# A helical minibinder against peptide chain release factor 2

A tryptophan sits in a loop of peptide chain release factor 2 from Roseobacter denitrificans, beside strands that mix aromatic and charged side chains. This surface is the site for our 65-residue, three-helix binder. Every structure and binding effect here is computed by a predictive model, not measured.

Target sequence: MRADVQNTIEKIQKSLDLLAQRLDVETAPYRLEEFNARVEDPTLWDDPDAAQKLMRERQMLVDAMATHDSIKQEMADNIELIELGEMEDDADVVSDAENALRALEETAAKKELEALLDGEADSNDTFLEVNAGAGGTESCDWASMLARMYVRWAEKKGYKVELQSMSDGDEAGIKSATYKITGLNAYGWLKSESGVHRLVRISPFDSAAKRHTSFSSVWVYPVVDDNIDIEVNPADIRIDTYRSSGAGGQHVNTTDSAVRITHHPTGIVVTSSEKSQHQNRDIAMKALKSRLYQLELDRRNAAINEAHENKGDAGWGNQIRSYVLQPYQMVKDLRTNFETSDTKGVLDGDLDGFMAATLALDASGKTRAEAQNG

Starting binder: RISFTERYFQGMQQLHRDFFEAMEEAVESSDDDDDDEDDRYDAFFNSETMRGFNEQFREFFRSLR

A model of the two together, with the target as the first chain:
Amino acid sequence: MRADVQNTIEKIQKSLDLLAQRLDVETAPYRLEEFNARVEDPTLWDDPDAAQKLMRERQMLVDAMATHDSIKQEMADNIELIELGEMEDDADVVSDAENALRALEETAAKKELEALLDGEADSNDTFLEVNAGAGGTESCDWASMLARMYVRWAEKKGYKVELQSMSDGDEAGIKSATYKITGLNAYGWLKSESGVHRLVRISPFDSAAKRHTSFSSVWVYPVVDDNIDIEVNPADIRIDTYRSSGAGGQHVNTTDSAVRITHHPTGIVVTSSEKSQHQNRDIAMKALKSRLYQLELDRRNAAINEAHENKGDAGWGNQIRSYVLQPYQMVKDLRTNFETSDTKGVLDGDLDGFMAATLALDASGKTRAEAQNG
Amino acid sequence: RISFTERYFQGMQQLHRDFFEAMEEAVESSDDDDDDEDDRYDAFFNSETMRGFNEQFREFFRSLR
Repeated sequence: MRADVQNTIEKIQKSLDLLAQRLDVETAPYRLEEFNARVEDPTLWDDPDAAQKLMRERQMLVDAMATHDSIKQEMADNIELIELGEMEDDADVVSDAENALRALEETAAKKELEALLDGEADSNDTFLEVNAGAGGTESCDWASMLARMYVRWAEKKGYKVELQSMSDGDEAGIKSATYKITGLNAYGWLKSESGVHRLVRISPFDSAAKRHTSFSSVWVYPVVDDNIDIEVNPADIRIDTYRSSGAGGQHVNTTDSAVRITHHPTGIVVTSSEKSQHQNRDIAMKALKSRLYQLELDRRNAAINEAHENKGDAGWGNQIRSYVLQPYQMVKDLRTNFETSDTKGVLDGDLDGFMAATLALDASGKTRAEAQNG
Repeated sequence: RISFTERYFQGMQQLHRDFFEAMEEAVESSDDDDDDEDDRYDAFFNSETMRGFNEQFREFFRSLR
């Protein structure tokens, strides 16, 4: 068996070991059995929201077990095909199995990183904003370079990218740009890109040809207002009718047409005092749904902000990555110490190494200071 | 009228603008323009001013709850 194929097999095995660890493969069958028992409980659907959550958790476990087992079996099958093809002097069988293993390595690496995307919002679409720092045209050019880098990354990954807003720089570049990036796990991949990005180069905008340091910031926030479905349980509300007292204006012979809706679980009270009781019920119900929508949006944002507060001393304005183009070429992540000399590749969107290192650090619970010392 | 997301990004843009202005003022006020510019930026990132801005960022996130 060739050394490069053995390397591929070793990489697949490392991915399987991580997936097995995250899944806790020794206990997974017992946890699935417990889920199955809960799903079959006839009282489960007395609380539909709890039932849906349980069904989702069960399905996630089933899918994780299937993924691990499928990769393991496919690797074993292709190893056997290589051994058989070598014994039979069948170069086509060997080549096909080697190509299947190379494809499997890529699949396994993707699944390994997806297993690290376990935050509540990680699966969401995301917004990404780039802002030029102070320093005039150089910082605006840097911001435009960062914007291009993330657009290139997103397109290579198959994400949909939509420019939401842009403010041009005075002479070149951009002062700011905001993008919506749509696709599974867009937020989870990009969330660690938030922070201050330092550029060091000989500036094309400085006639002295002097080494210049400039900054731009990147901010990533998940799309949270998608897929909020507010259902009002009629048992949770009380609808009252009453006569609206007041100056009245153009209202003649109004009766008890004003409507008040009280939502007991939240304490929200909404009213409508137009001419028609039927119209007032509709208006008040829409107002209640709007208030409940805002409450759910506030809850989702609070959960995201709480997760961000758990990132330790990295801070929201801290420098996270340094890009040096002259006199040498180096991109270094200050959180993980991951680095590369391929500055052109990075600025063209080759970010997977940086993202993988940051996700792995966050999953281990290590602080930025410990990573720098280690 | 404006969405939560628009309020969020407008607030973040203002905070980052204030942050970058304070950083450049601190680095510029130091005196010499020799090759220790990176040391001055690194000193700013460890300063009390920087810690103050980190608290402002956290307060902004809390205010969105």

Each candidate mutates the parent sequence, meaning the best design so far. Residues numbered up to 65 are the binder's, and those above 100 are the target's.

## The strand face and its flanking loops

Q13K+N54Q changes a glutamine that hydrogen-bonds to target E129 and an asparagine that grazes the W316 loop. The variant is predicted to bind about as well, so the parent sequence stays. K13 hardly reaches E129, while Q54 hydrogen-bonds to N318, and the loss and gain may cancel.

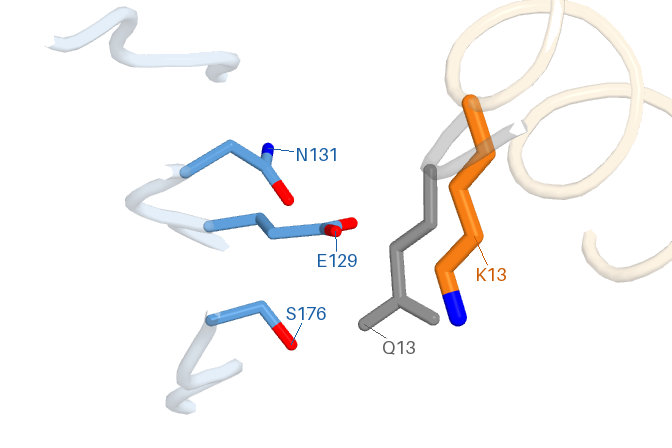
Q13K near target E129, N131 and S176, with the old side chain gray, the new one orange and target residues blue. Throughout, dashed lines are the polar contacts of just the one model drawn; the description keeps to bonds found in a majority of the models.

F20H+F61S replaces two phenylalanines: F20 nestles between the A132–A134 loop, V196 and the F215–S217 strand, and F61 rests on N305 and W316. With these mutations, predicted binding appears greatly diminished. No reliable pose emerges. Making both hydrophobic contacts polar is a plausible cause, but I cannot apportion the blame.

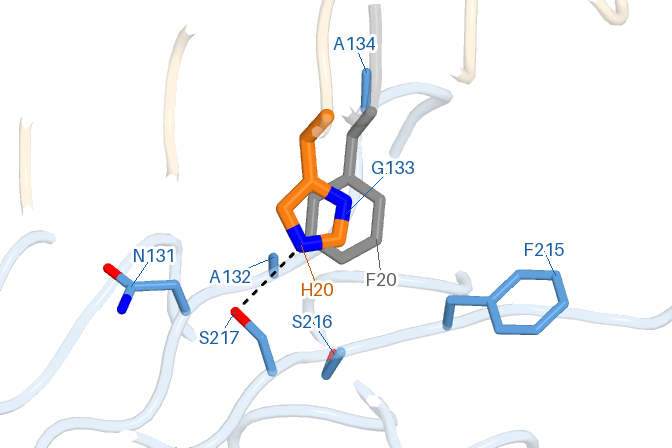
F20H among target A132, G133, A134 and F215.

T5W+F61L enlarges the threonine lying on F127 and trims the ring against N305 and W316. Modelled engagement fades. The binder shifts, W5 only brushes Y221, L61 finds no lasting partner, and the Q13–E129 and R65–E309 links disappear. Tryptophan may be too bulky here, though its effect is not isolated.

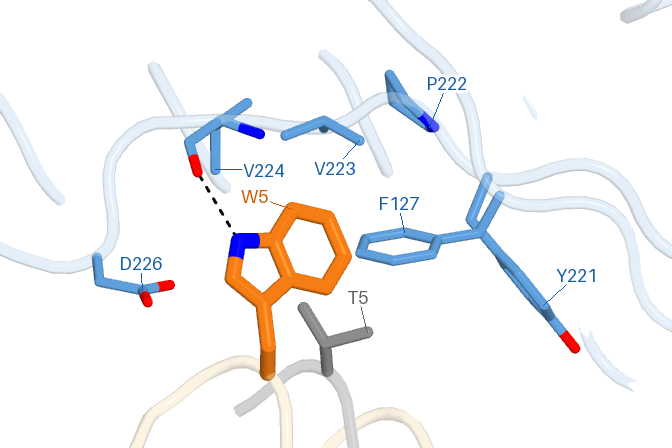
T5W beside target F127 and Y221.

T5Y+F45S+N54Q alters that threonine on F127, the phenylalanine against F215 and Q319, and the asparagine skimming the W316 loop. The predicted change is a large decrease in binding, with no dependable pose. Since N54Q was tolerated earlier, I suspect the lost ring at 45 or the added one at 5.

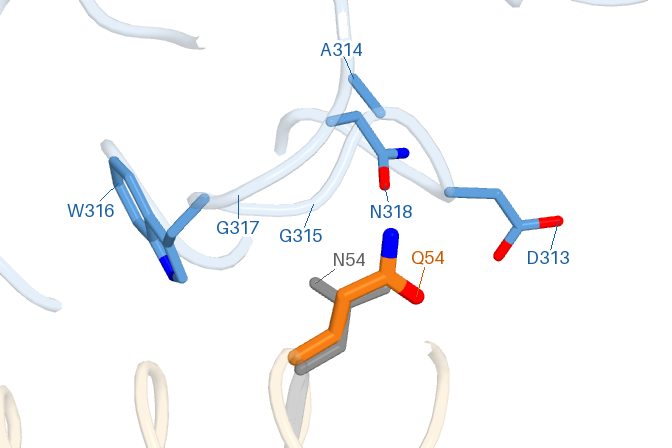
N54Q, laid onto the parent sequence's pose, near target W316, G317 and N318.

F19W+F20H+M50L changes F19, lightly touching V196 and G317, F20 in its niche by F215, and M50 on G317 and N318. This variant is expected to bind far worse and cannot be placed with confidence. F20H is again involved, suggesting that the niche prefers a nonpolar ring, although the other mutations could contribute.

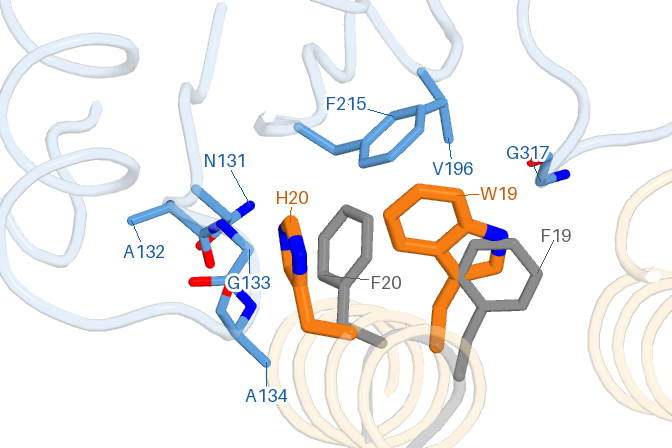
F20H and F19W, overlaid on the parent sequence's pose, with target A132, V196, F215 and G317.

M12W+F45S swaps the methionine lying on W219 and the ring contacting F215 and Q319. In their presence, computed binding drops sharply. There is no trustworthy pose to inspect, but serine probably leaves a gap at F215, and tryptophan may crowd W219.

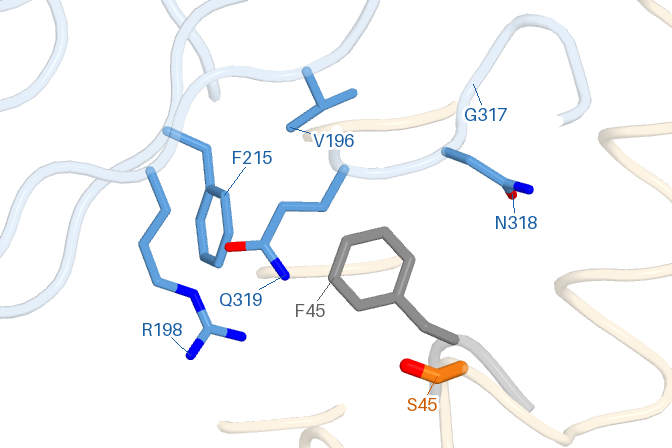
F45S, superimposed on the parent sequence's pose, facing target V196, F215 and Q319.

## Around E129, W219 and Y221

T5Q+F9S changes two neighbours on target F127, of which F9 also leans on E129. Predicted engagement strengthens, and this becomes the parent sequence. Q5 spans F127 and Y221, and S9 hydrogen-bonds to E129, although the R65–E309 salt bridge is lost. A hydroxyl plausibly suits the carboxylate better than a phenyl ring does, but glutamine's reach may matter too.

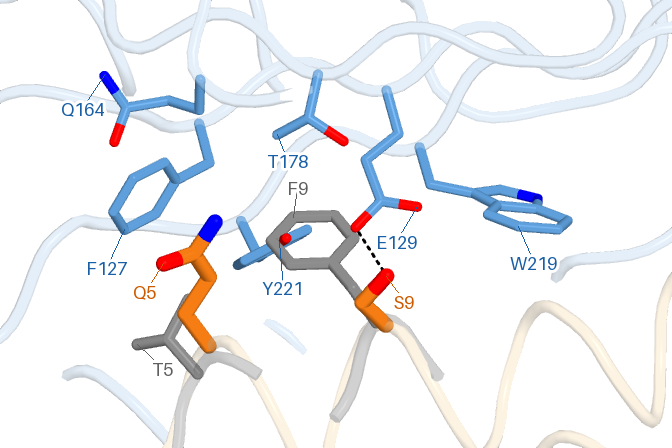
F9S and T5Q against target F127, E129 and Y221.

M12W+M23W+F45H puts tryptophans in place of the methionines on W219 and F215, and histidine in place of the ring by F215 and Q319. The forecast is a steep loss of binding, without a credible pose. Crowding, added polarity at 45, or both could be responsible.

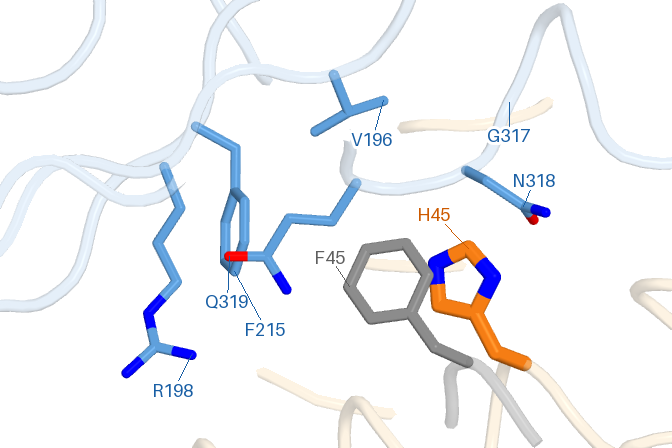
F45H near target V196, F215 and Q319.

Y8L+H16F+F61L changes the tyrosine on Y221, a histidine that touches N131 and W219 while hydrogen-bonding to S217 and the A132 backbone, and the phenylalanine against I304, N305, H308 and W316. This variant is predicted to bind better, and all three mutations carry forward. L8 contacts W219 and Y221, F16 lies against S217 and W316, and L61 keeps W316 while making a backbone hydrogen bond to N305. Hydrophobic packing around the target's tryptophans may outweigh the histidine's hydrogen bonds, though no single mutation can claim the gain.

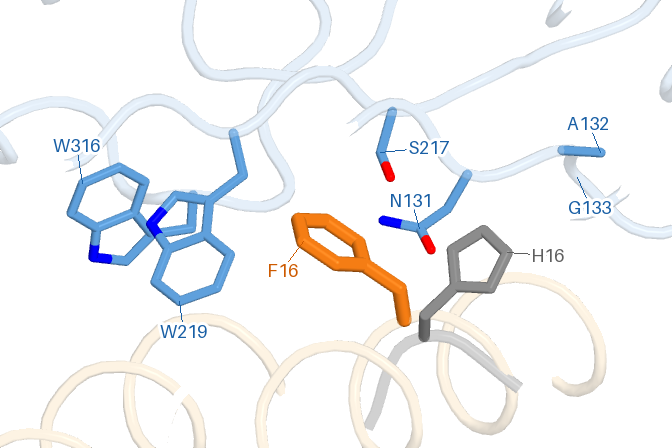
H16F among target S217, W219 and W316.

## The W316 loop and the patch around R198

F57W enlarges a binder ring resting on W316. With it, modelled binding appears diminished. W57 reaches W219 as well, but N54 loses its hydrogen bonds to G317 and N318, and L61 leaves W316. The larger ring seems to gain its contact at its neighbours' expense.

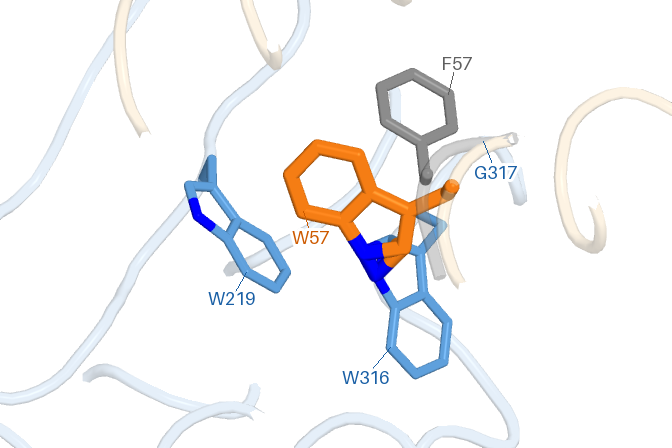
F57W beside target W219, W316 and G317.

F20Y+D42K adds a hydroxyl to the ring between A132, V196 and F215, and reverses the charge of the aspartate paired with R198. Predicted engagement falls a long way. Y20 hydrogen-bonds to the S217 backbone but loses A132 and V196, K42 has no stable contact, and D38 loses its hydrogen bond to T213. Repulsion between lysine and arginine is a likely contributor, as is a poorer fit at 20.

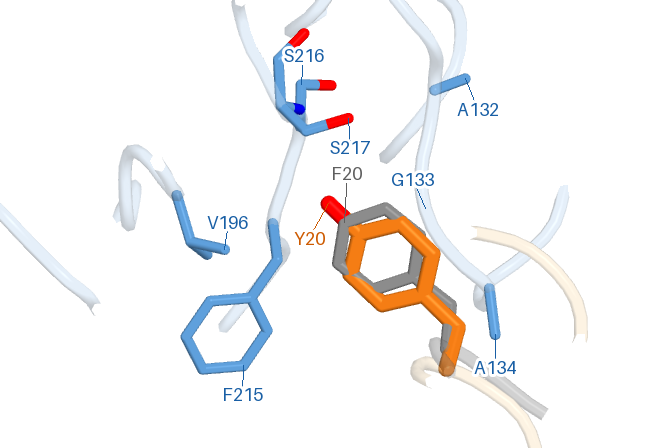
F20Y among target A132, V196, F215 and S217.

F19M puts a flexible chain in place of a ring that now sits against V196 and G317. The computed result is an increase in binding, making this the parent sequence. M19 settles on W316, as do L15 and M50, while D42 gains a hydrogen bond to Q319. Some contacts go, including Q5's hydrogen bond to Y221. Methionine probably lets the binder close more snugly around the tryptophan.

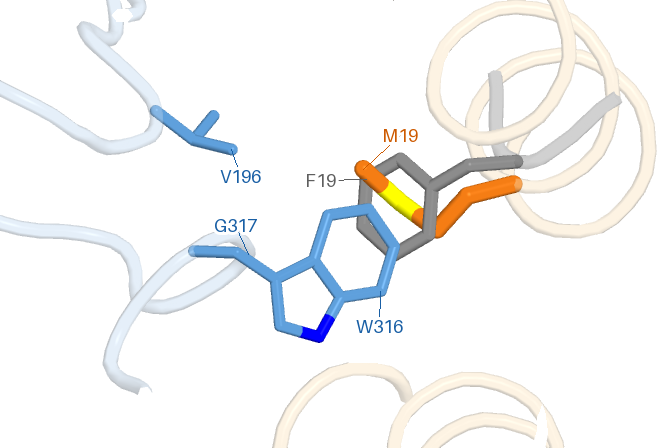
F19M with target V196, W316 and G317.

D33E+M50L changes a loop aspartate with no regular target partner and the methionine on W316 and G317. The variant is expected to bind about the same, and neither mutation is kept. L50 touches G317 and N318, L15 and M19 leave W316, and L8 regains W219. This looks like an even trade of packing.

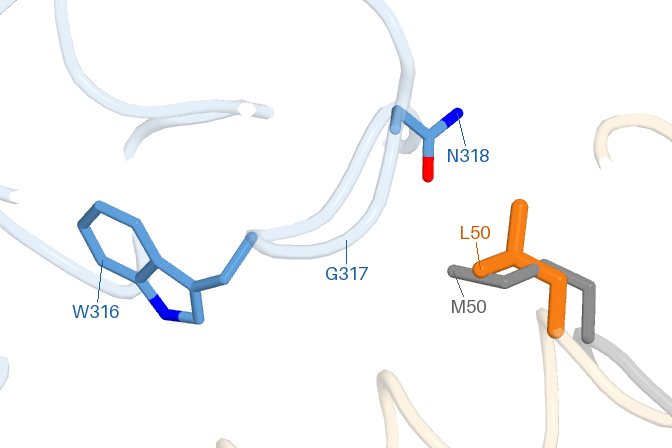
M50L along target W316, G317 and N318.

F45H alone changes the ring covering V196, F215 and Q319. With histidine there, predicted binding weakens. H45 instead contacts and hydrogen-bonds to N318, and D38 loses its backbone hydrogen bond to R198. A polar contact apparently cannot replace that hydrophobic cover, which also fits the earlier candidates carrying serine or histidine here.

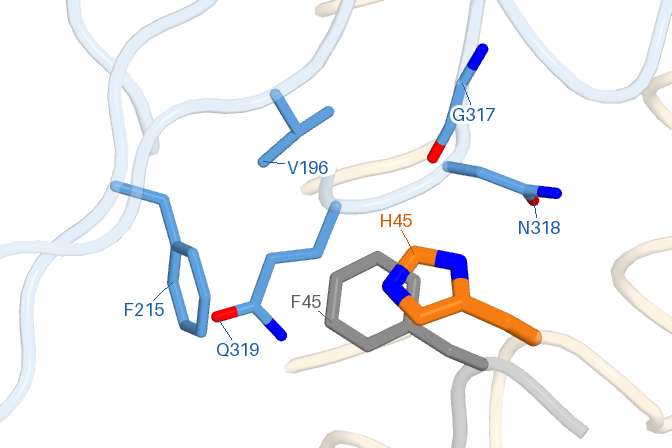
F45H beside target V196, F215, N318 and Q319.

## The rim near N305 and E309

R58K+E59D makes charge-preserving swaps in the binder's third helix, where R58 grazes E309 and E59 has no consistent contact. Modelled engagement holds steady, and the parent sequence stays. Neither new residue holds on to the target, which probably explains the indifference. The F16–W219 contact and D38–R211 salt bridge drop out for no evident local reason.

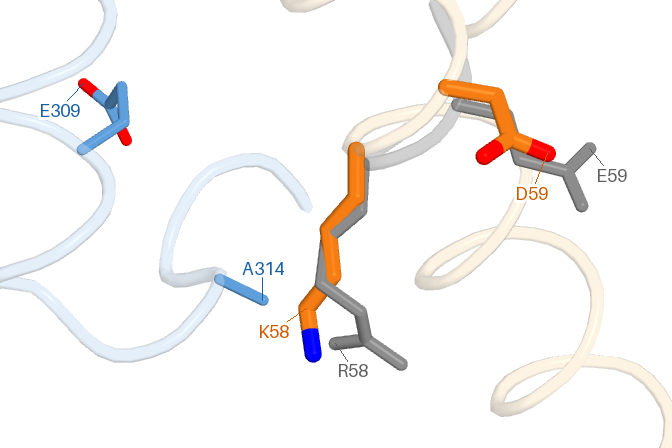
R58K and E59D near target E309 and A314.

R40K+L64I changes two residues that lack persistent target contacts. The prediction shows essentially no change in binding, and the mutations are not retained. K40 remains uninvolved and I64 just brushes N305. Elsewhere F57 gains D313 while M12 loses W316. Conservative swaps at the periphery seem to matter little.

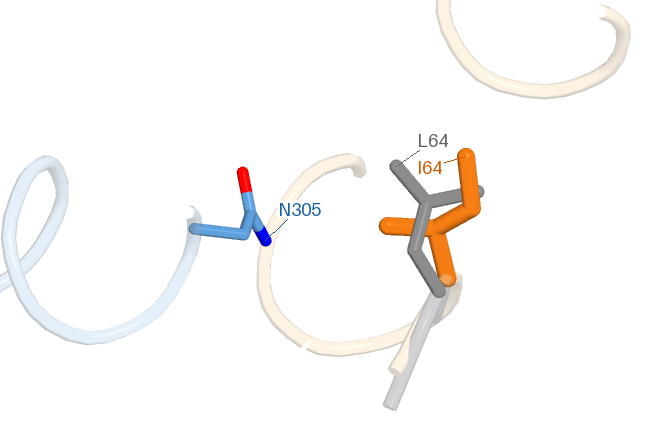
L64I next to target N305.

## What this target wants

The best design carries T5Q+Y8L+F9S+H16F+F19M+F61L. It is predicted to bind far better than the start, with a confidently modelled interface.

Final binder: RISFQERLSQGMQQLFRDMFEAMEEAVESSDDDDDDEDDRYDAFFNSETMRGFNEQFREFLRSLR

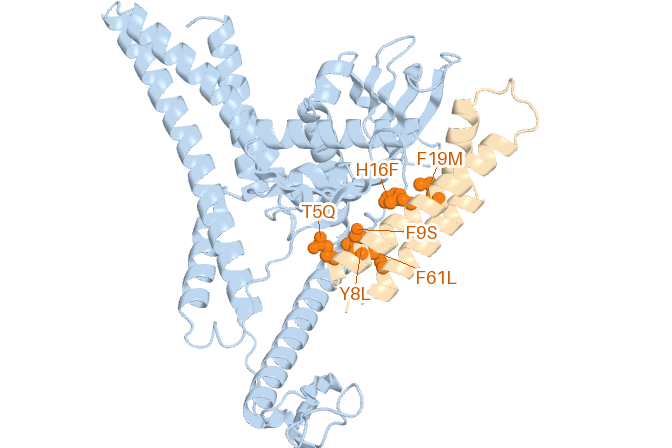
The whole final complex, with the target pale blue, the binder pale orange and side chains that differ from the start as orange spheres.

The predictions favor a hydrophobic collar around target W316, built from binder M12, L15, F16, M19, M50, F53 and F57, with methionine preferred to phenylalanine at 19. They favor phenylalanines at 20 and 45 over V196 and F215, though only 45 is tested alone. Acidic D38 and D42 complement the basic patch of R198 and R211. Toward F127, E129 and Y221, the favored arrangement is glutamine at 5, leucine at 8 and a small hydrogen-bond donor at 9, each adopted alongside other mutations.

The same predictions argue against polar replacements at 20 or 45 and against tryptophan at 57. Less directly, because these come only in combinations, they discourage a positive charge at 42 and large aromatics at 5, 12, 19 or 23.